# Shaping a minibinder for a bacterial plasmid stabilization protein

The target is a bacterial plasmid stabilization protein.

Target sequence: MRYEFHPEAEQEFVEAAAYYERNVRGLGERFGSEVRHAIERLLEYPELGSPIDADLRRLLLTRFPYFLIYSFTADLLRVVAVAHARRRPGYWRTRVNR

Starting binder sequence: MSERKRKKAIKIIKKIMKRIGKDIDYLLKINKGDPKLPEFLNQLEELFVDLYELLMKLKAGEDDEGDEQVFDDLVDEGEELFDDIEDYLN

Backbone model:
Amino acid sequence: MRYEFHPEAEQEFVEAAAYYERNVRGLGERFGSEVRHAIERLLEYPELGSPIDADLRRLLLTRFPYFLIYSFTADLLRVVAVAHARRRPGYWRTRVNR
Amino acid sequence: MSERKRKKAIKIIKKIMKRIGKDIDYLLKINKGDPKLPEFLNQLEELFVDLYELLMKLKAGEDDEGDEQVFDDLVDEGEELFDDIEDYLN
């Protein structure tokens, strides 16, 4: 199984990592490591996250208040959002058709 | 809250958050269509976020008098949730 980020999810990932790095040296790298580790888990077990819509699931990062919002097929895991837990649920829905 | 109480609260919050992480991982692993388990997962996830926010407030020294009650409420919520999960799985 391969994976990819929606461009806006990749932007959210980069922005969140930068935010944490400004607050504490090295914390942005830890955020990045947690995202990559979560993706590795999903590549092995794509049904790991909780379903939130017909084809979308979410997985809470264990050390940060962020969810990975994702979908998958037999051969592709797609990260639709790297979403702070306090953002409005469903703001990523326009990304599913793009 | 006092500095001594704040340090103690930080330690307790970190311990609860670690327990929540273990419970989430376990419930995700065993969840095979039982509708009760997604309810527990949502509650664990919301509790984690609430605790994380309180933790950051305490670490920054930005807590106020009301946050001692918030801490007590979140600890009680966690204890009830952990008990409910254990009772359901047994």

All structures and binding outcomes here are computed predictions, not measurements.

## Helix 1 and the target's backbone

What does p.Ile24Tyr do in the binder's first helix? The modelled interaction gets much stronger. Isoleucine only grazes target Leu60, whereas tyrosine lies against the target's Leu59, Leu60 and Thr62 and hydrogen bonds to the Leu60 backbone. A long ring with a polar tip seems well suited to this strand. Binder Leu28, Asn31 and Glu45 also gain contacts, and this candidate becomes the baseline, the design on which further replacements are made.

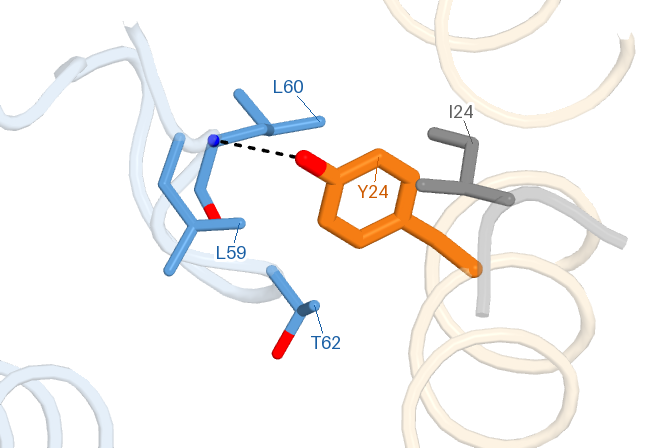
The p.Ile24Tyr site, with the old side chain in gray, the new one in orange, and target Leu59, Leu60 and Thr62 in blue. Throughout, dashed lines are the polar contacts of just the one model drawn; the discussion ignores those that don't recur across predictions.

How does p.Gly21Tyr fare, one helical turn away? It is expected to help greatly. Glycine hardly reaches target Thr62, but tyrosine covers the target from Leu60 through Thr62 and hydrogen bonds to the Leu60 backbone, probably filling empty space. The binder shifts: its Tyr24 gives up some packing, and its Leu28 trades target Leu59 for Gly49 and Ser50. The baseline now carries both tyrosines.

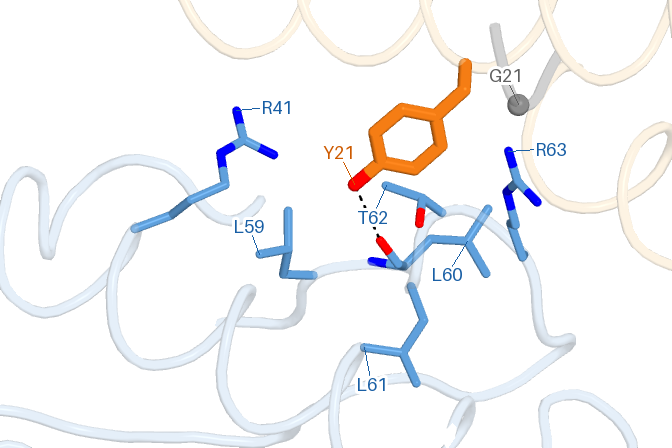
A close-up of p.Gly21Tyr with target Arg41 and Leu59 through Arg63.

## The middle of helix 2

Does removing a hydroxyl with p.Tyr52Phe matter? Predicted binding is essentially unchanged. Tyrosine rests on Pro65 in a target loop, and phenylalanine keeps that contact while adding the target's Tyr20 and Phe64. The hydroxyl looks dispensable, but the extra packing brings no clear benefit, so the baseline keeps Tyr52.

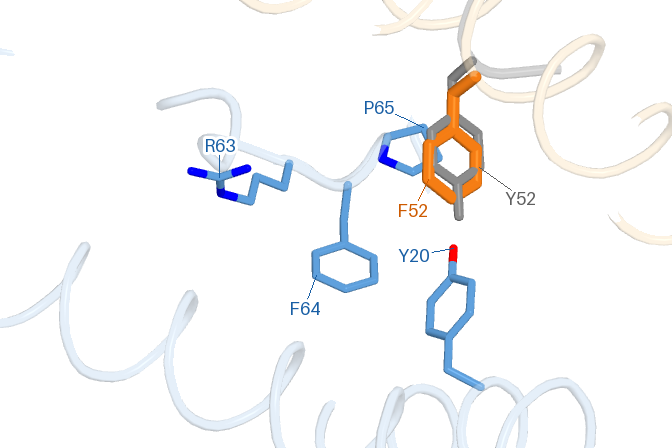
The p.Tyr52Phe site beside target Tyr20, Arg63, Phe64 and Pro65.

What about exchanging a ring for a branched chain with p.Phe48Ile? The modelled interaction gets much weaker. Binder Phe48 nestles against the target's Leu60, Thr62 and Arg63, where a strand runs into a loop. With isoleucine, the binder cannot be placed reliably, so its new contacts are unknown. Hydrophobicity alone appears insufficient without the ring's reach and flat face.

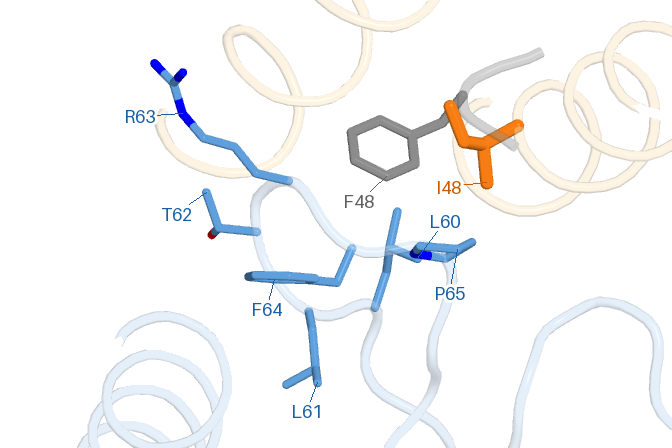
A view of p.Phe48Ile with target Leu60 through Pro65.

And if the next binder residue grows, with p.Val49Leu? This is expected to hurt badly. Leucine meets the same target residues as valine, Pro65, Ala85 and Arg86, and binder Glu46 even gains a salt bridge to that arginine. The contacts do not explain the loss.

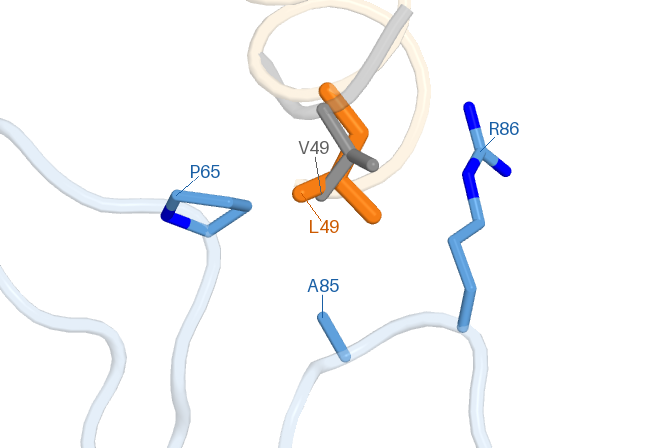
The p.Val49Leu site among target Pro65, Ala85 and Arg86.

What happens when p.Glu45Val and p.Phe48Lys come together? Predicted binding falls sharply. In the baseline, binder Glu45 forms a salt bridge with target Arg58 and leans on target Phe67, while binder Phe48 supplies aromatic packing. The candidate has no dependable bound arrangement. Losing the acid or putting a charge in place of the ring could each be costly, and this pair cannot separate them.

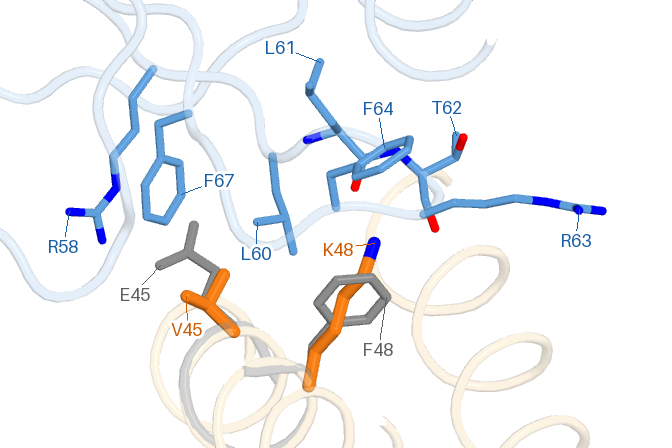
The p.Glu45Val and p.Phe48Lys candidate laid onto the baseline pose, with target Arg58, Leu60 through Phe64, and Phe67.

## Where the helices meet the target's loops and strands

How does helix 1 respond to p.Leu28Thr? The modelled interaction becomes far weaker. Leucine spans the target's Leu48, Gly49 and Ser50, while threonine only brushes Leu48. Binder Phe48 also loses touch with target Thr62. A shorter, more polar side chain that branches next to the backbone probably covers this patch poorly.

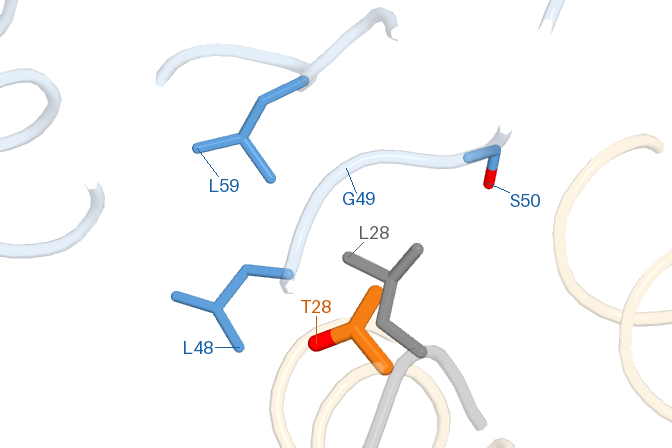
A close-up of p.Leu28Thr with target Leu48, Gly49, Ser50 and Leu59.

What comes of p.Glu53Trp, farther along helix 2? It is expected to hurt a great deal. Glutamate makes a salt bridge with target Arg86, whereas tryptophan merely lies against it. The binder also shifts, and its Tyr21 moves its hydrogen bond from the backbone of target Leu60 to that of Phe64. Both the lost charge pairing and the added bulk may contribute.

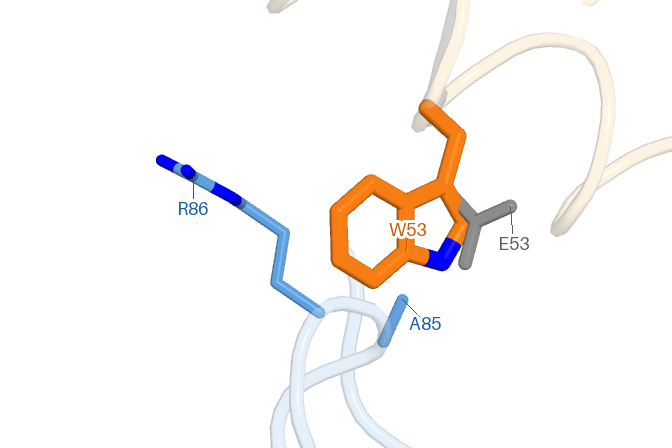
The p.Glu53Trp site near target Ala85 and Arg86, with the old binder laid onto the new pose.

Where does p.Tyr24Lys leave the binder? Its modelled interaction is much weaker. The baseline tyrosine both packs against target Leu60 and bonds to its backbone, while the lysine candidate yields no trustworthy placement. Lysine can donate hydrogen bonds too, but a flexible, charged chain is presumably a poor substitute for a rigid ring.

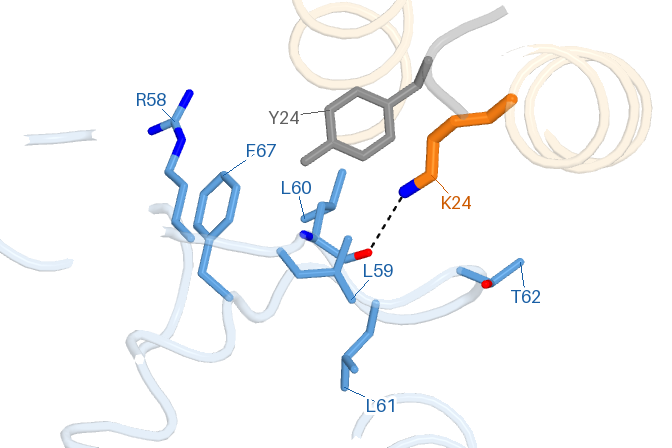
A view of p.Tyr24Lys with target Arg58 through Thr62 and Phe67.

What does an added acid do in p.Val49Glu? The replacement is expected to hurt severely. Valine sits against the target's Pro65, Ala85 and Arg86. In a shifted pose, glutamate instead pairs with target Arg58 and touches Phe67, and binder Tyr21 loses its bond to target Leu60. The new salt bridge apparently cannot make up for the original fit.

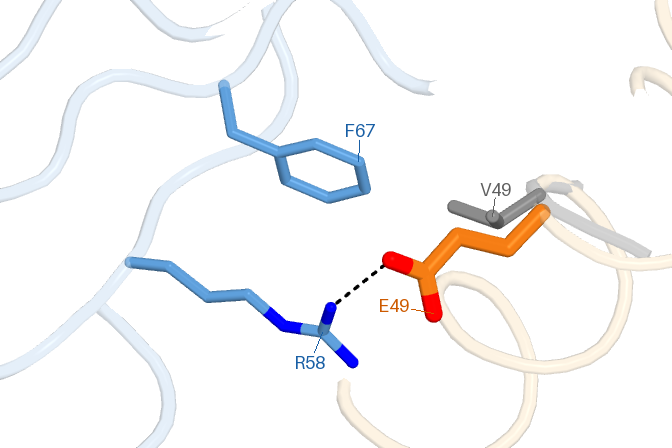
The p.Val49Glu site with target Arg58 and Phe67, the old binder laid onto the new pose.

Does a smaller side chain, p.Tyr52Thr, make a difference? Yes, the modelled interaction gets weaker. Threonine still touches target Pro65, and binder Tyr24 gains contact with target Leu59, so no lost partner accounts for the result. Since phenylalanine is tolerated here, a broad ring may simply cover the proline better.

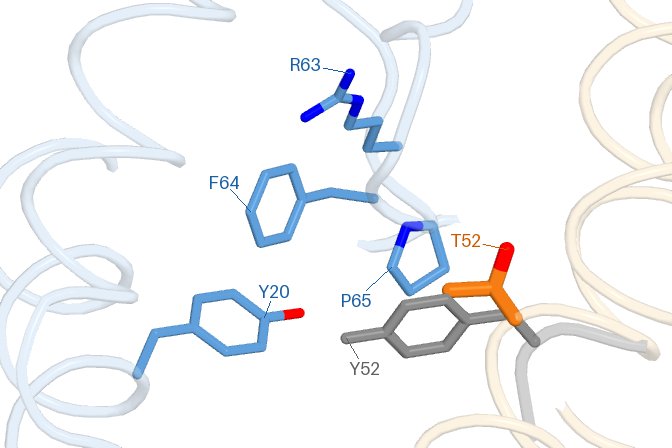
A close-up of p.Tyr52Thr with target Tyr20 and Arg63 through Pro65.

What is the effect of p.Leu28Pro? It is expected to hurt, though less than threonine at this position. Proline keeps contact with target Leu48 but not Gly49 or Ser50, and binder Tyr21 loses its hold on the target's Leu60 and Leu61. Proline lacks the backbone hydrogen that a helix uses for bonding, so it may distort helix 1. The contacts leave its milder penalty unexplained.

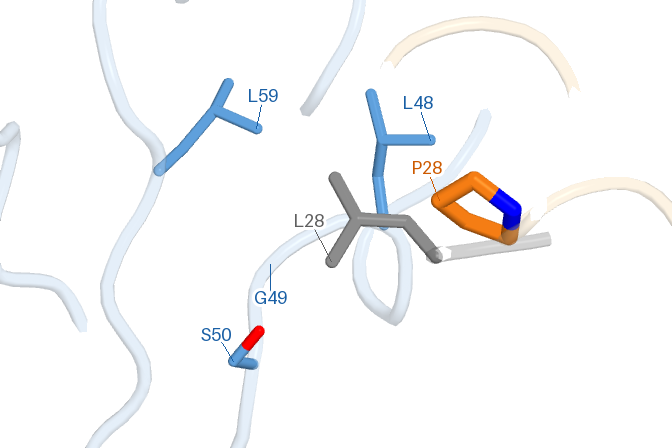
The p.Leu28Pro site beside target Leu48, Gly49, Ser50 and Leu59.

## Around the target's Ser50 and its arginines

How do p.Asp25Ile and p.Pro38Gln perform as a pair? The modelled interaction gets stronger. Binder position 25 gives up a salt bridge with target Arg41 for glancing contact with the target's Arg41, Leu48 and Leu59, and binder Lys29 no longer sits near the like charge of Arg41. In helix 2, Gln38 hydrogen bonds to target Ser50, where proline has no lasting partner.

The new bond, reduced repulsion or a more regular helix could each contribute, so neither replacement gets sole credit. Both enter the baseline.

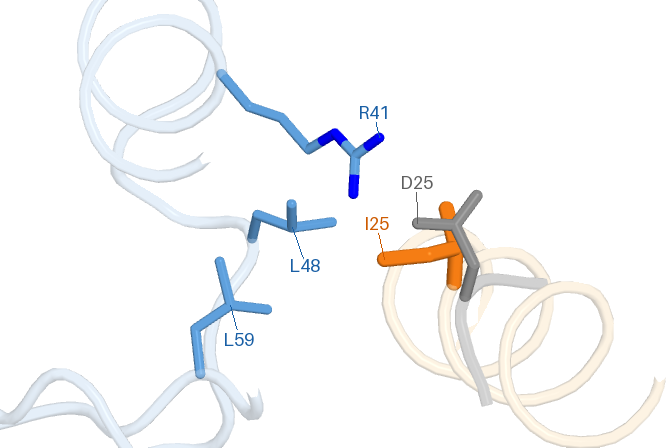
A view of p.Asp25Ile with target Arg41, Leu48 and Leu59.

On this baseline, what does p.Leu28Val do? Predicted binding drops steeply. Valine retains leucine's contacts with target Gly49 and Ser50 but loses Leu48, and the hydrogen bonds from binder Tyr24 and Gln38 disappear. Valine is nonpolar but shaped like threonine, which suggests that reach and shape matter here beyond hydrophobicity.

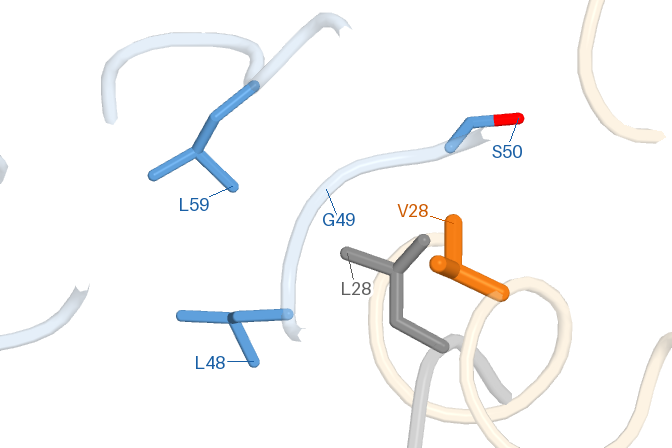
A close-up of p.Leu28Val with target Leu48 through Ser50 and Leu59.

What if p.Glu45Met puts a neutral chain in helix 2? The modelled interaction weakens greatly. Methionine could in principle pack against target Phe67 as glutamate does, but it cannot form the salt bridge to target Arg58, and no convincing complex emerges. With position 45 changed alone, the charge pair looks important in its own right.

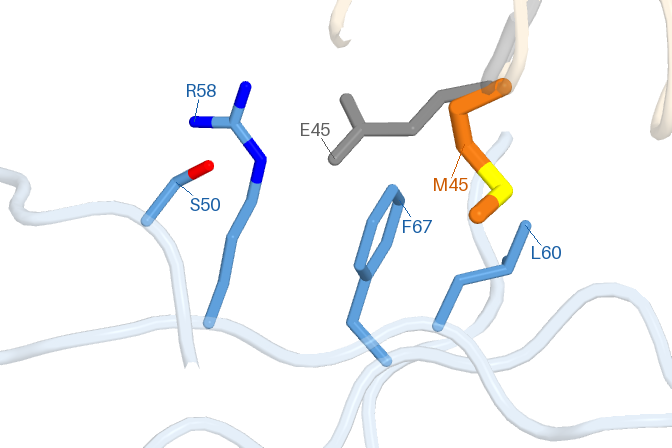
The p.Glu45Met candidate laid onto the baseline pose, with target Ser50, Arg58, Leu60 and Phe67.

How does the combination of p.Val49Asp and p.Glu53Trp turn out? It is expected to hurt heavily. Aspartate takes over the salt bridge to target Arg86 but lacks valine's contacts with target Pro65 and Ala85. Tryptophan spreads across the target's Pro65, His84 and Arg86. Moving the acid does not rescue the tryptophan, which is unfavorable alone, and aspartate's own effect remains uncertain.

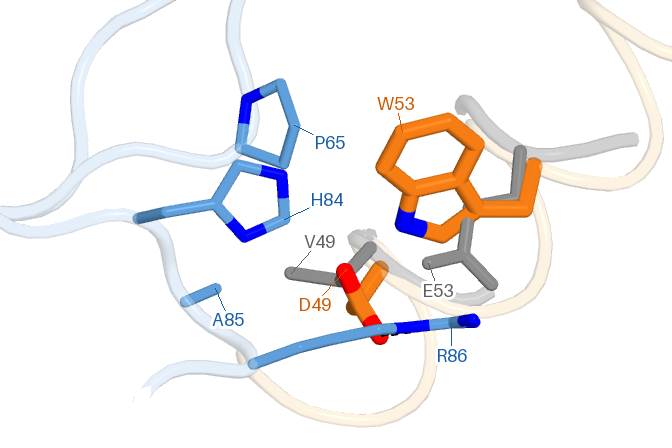
The p.Val49Asp and p.Glu53Trp sites with target Pro65, His84, Ala85 and Arg86.

## Along the face of helix 1

Does p.Lys29Leu change the picture? The modelled interaction stays about level. Lysine only skims Tyr45 and Leu48 in a target loop, and leucine settles against both. Closer packing at this spot seems to add little, so the baseline retains Lys29.

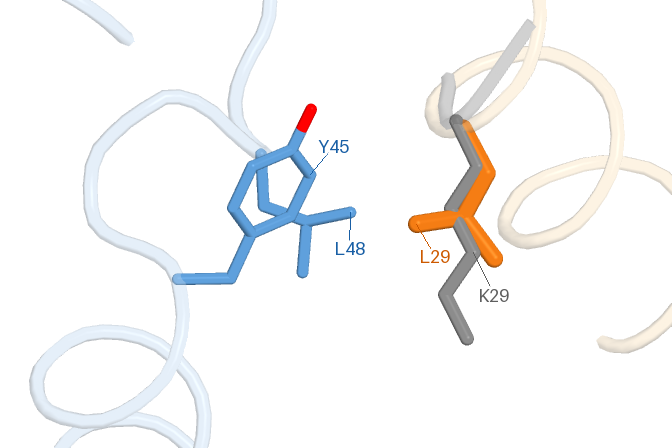
A view of p.Lys29Leu with target Tyr45 and Leu48.

What follows from p.Tyr21Asn together with p.Tyr24Phe? The modelled interaction is far weaker. Both baseline tyrosines pack along the target strand and hydrogen bond to its backbone at Leu60. Asparagine is much shorter, phenylalanine lacks the hydroxyl, and the candidate's position on the target is unresolved. Losing those bonds is a plausible cause, though neither replacement can be blamed individually.

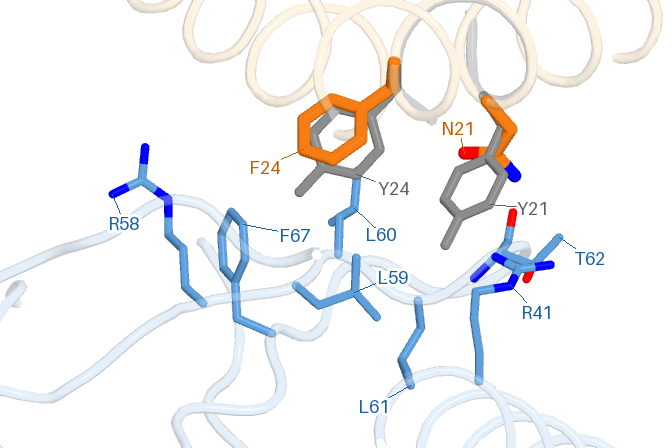
The p.Tyr21Asn and p.Tyr24Phe candidate laid onto the baseline pose, with target Arg41, Arg58 through Thr62, and Phe67.

And what of p.Leu28Ser with p.Gln38Tyr? The pair is expected to hurt. Serine keeps only target Leu48 from leucine's patch, while tyrosine exchanges glutamine's hydrogen bond for packing against target Ser50 and Pro51. Binder Tyr21 and Phe48 also lose some contact. The result fits the other replacements of Leu28, but Tyr38 could be softening or deepening the loss.

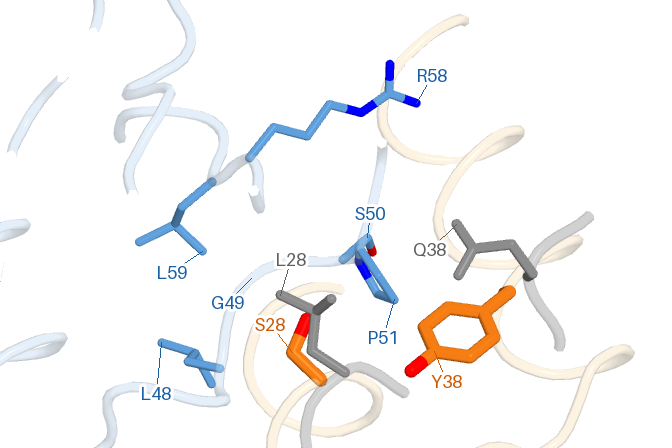
The p.Leu28Ser and p.Gln38Tyr sites with target Leu48 through Pro51, Arg58 and Leu59.

## The whole interface

The best candidate carries p.Gly21Tyr, p.Ile24Tyr, p.Asp25Ile and p.Pro38Gln. Its interface is confidently predicted, and its modelled interaction is much stronger than that of the starting binder.

Final binder sequence: MSERKRKKAIKIIKKIMKRIYKDYIYLLKINKGDPKLQEFLNQLEELFVDLYELLMKLKAGEDDEGDEQVFDDLVDEGEELFDDIEDYLN

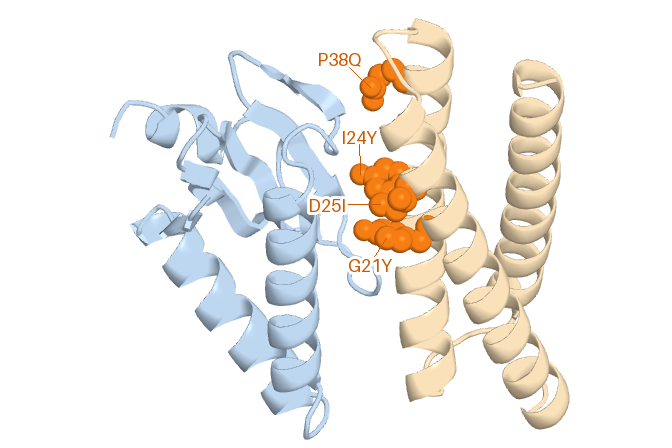
The whole final complex, with the target in pale blue, the binder in pale orange, and side chains that differ from the start as orange spheres.

On binder helix 1, the predictions favor tyrosines at 21 and 24, which combine ring packing with hydrogen bonds to the backbone of target Leu60, and leucine at 28 to span target Leu48 through Ser50. Binder Ile25 and Gln38 are favored as a pair, with the glutamine reaching target Ser50 from helix 2.

Along the rest of helix 2, they favor nonpolar packing flanked by acids. Binder Phe48 lies against target Leu60, Thr62 and Arg63, a compact binder Val49 fits beside target Pro65 and Ala85, and tyrosine or phenylalanine at 52 covers that proline. Binder Glu45 and Glu53 pair with target Arg58 and Arg86, respectively. Binder Asn42 and Asp50 also engage these arginines, though no candidate tests them.

The predictions argue against removing the binder's rings at 21, 24, 48 or 52, shortening Leu28, enlarging or charging Val49, and exchanging Glu45 or Glu53 for hydrophobic side chains. Extra contact alone is not enough: the favored side chains match the shape and charge of the target surface they face.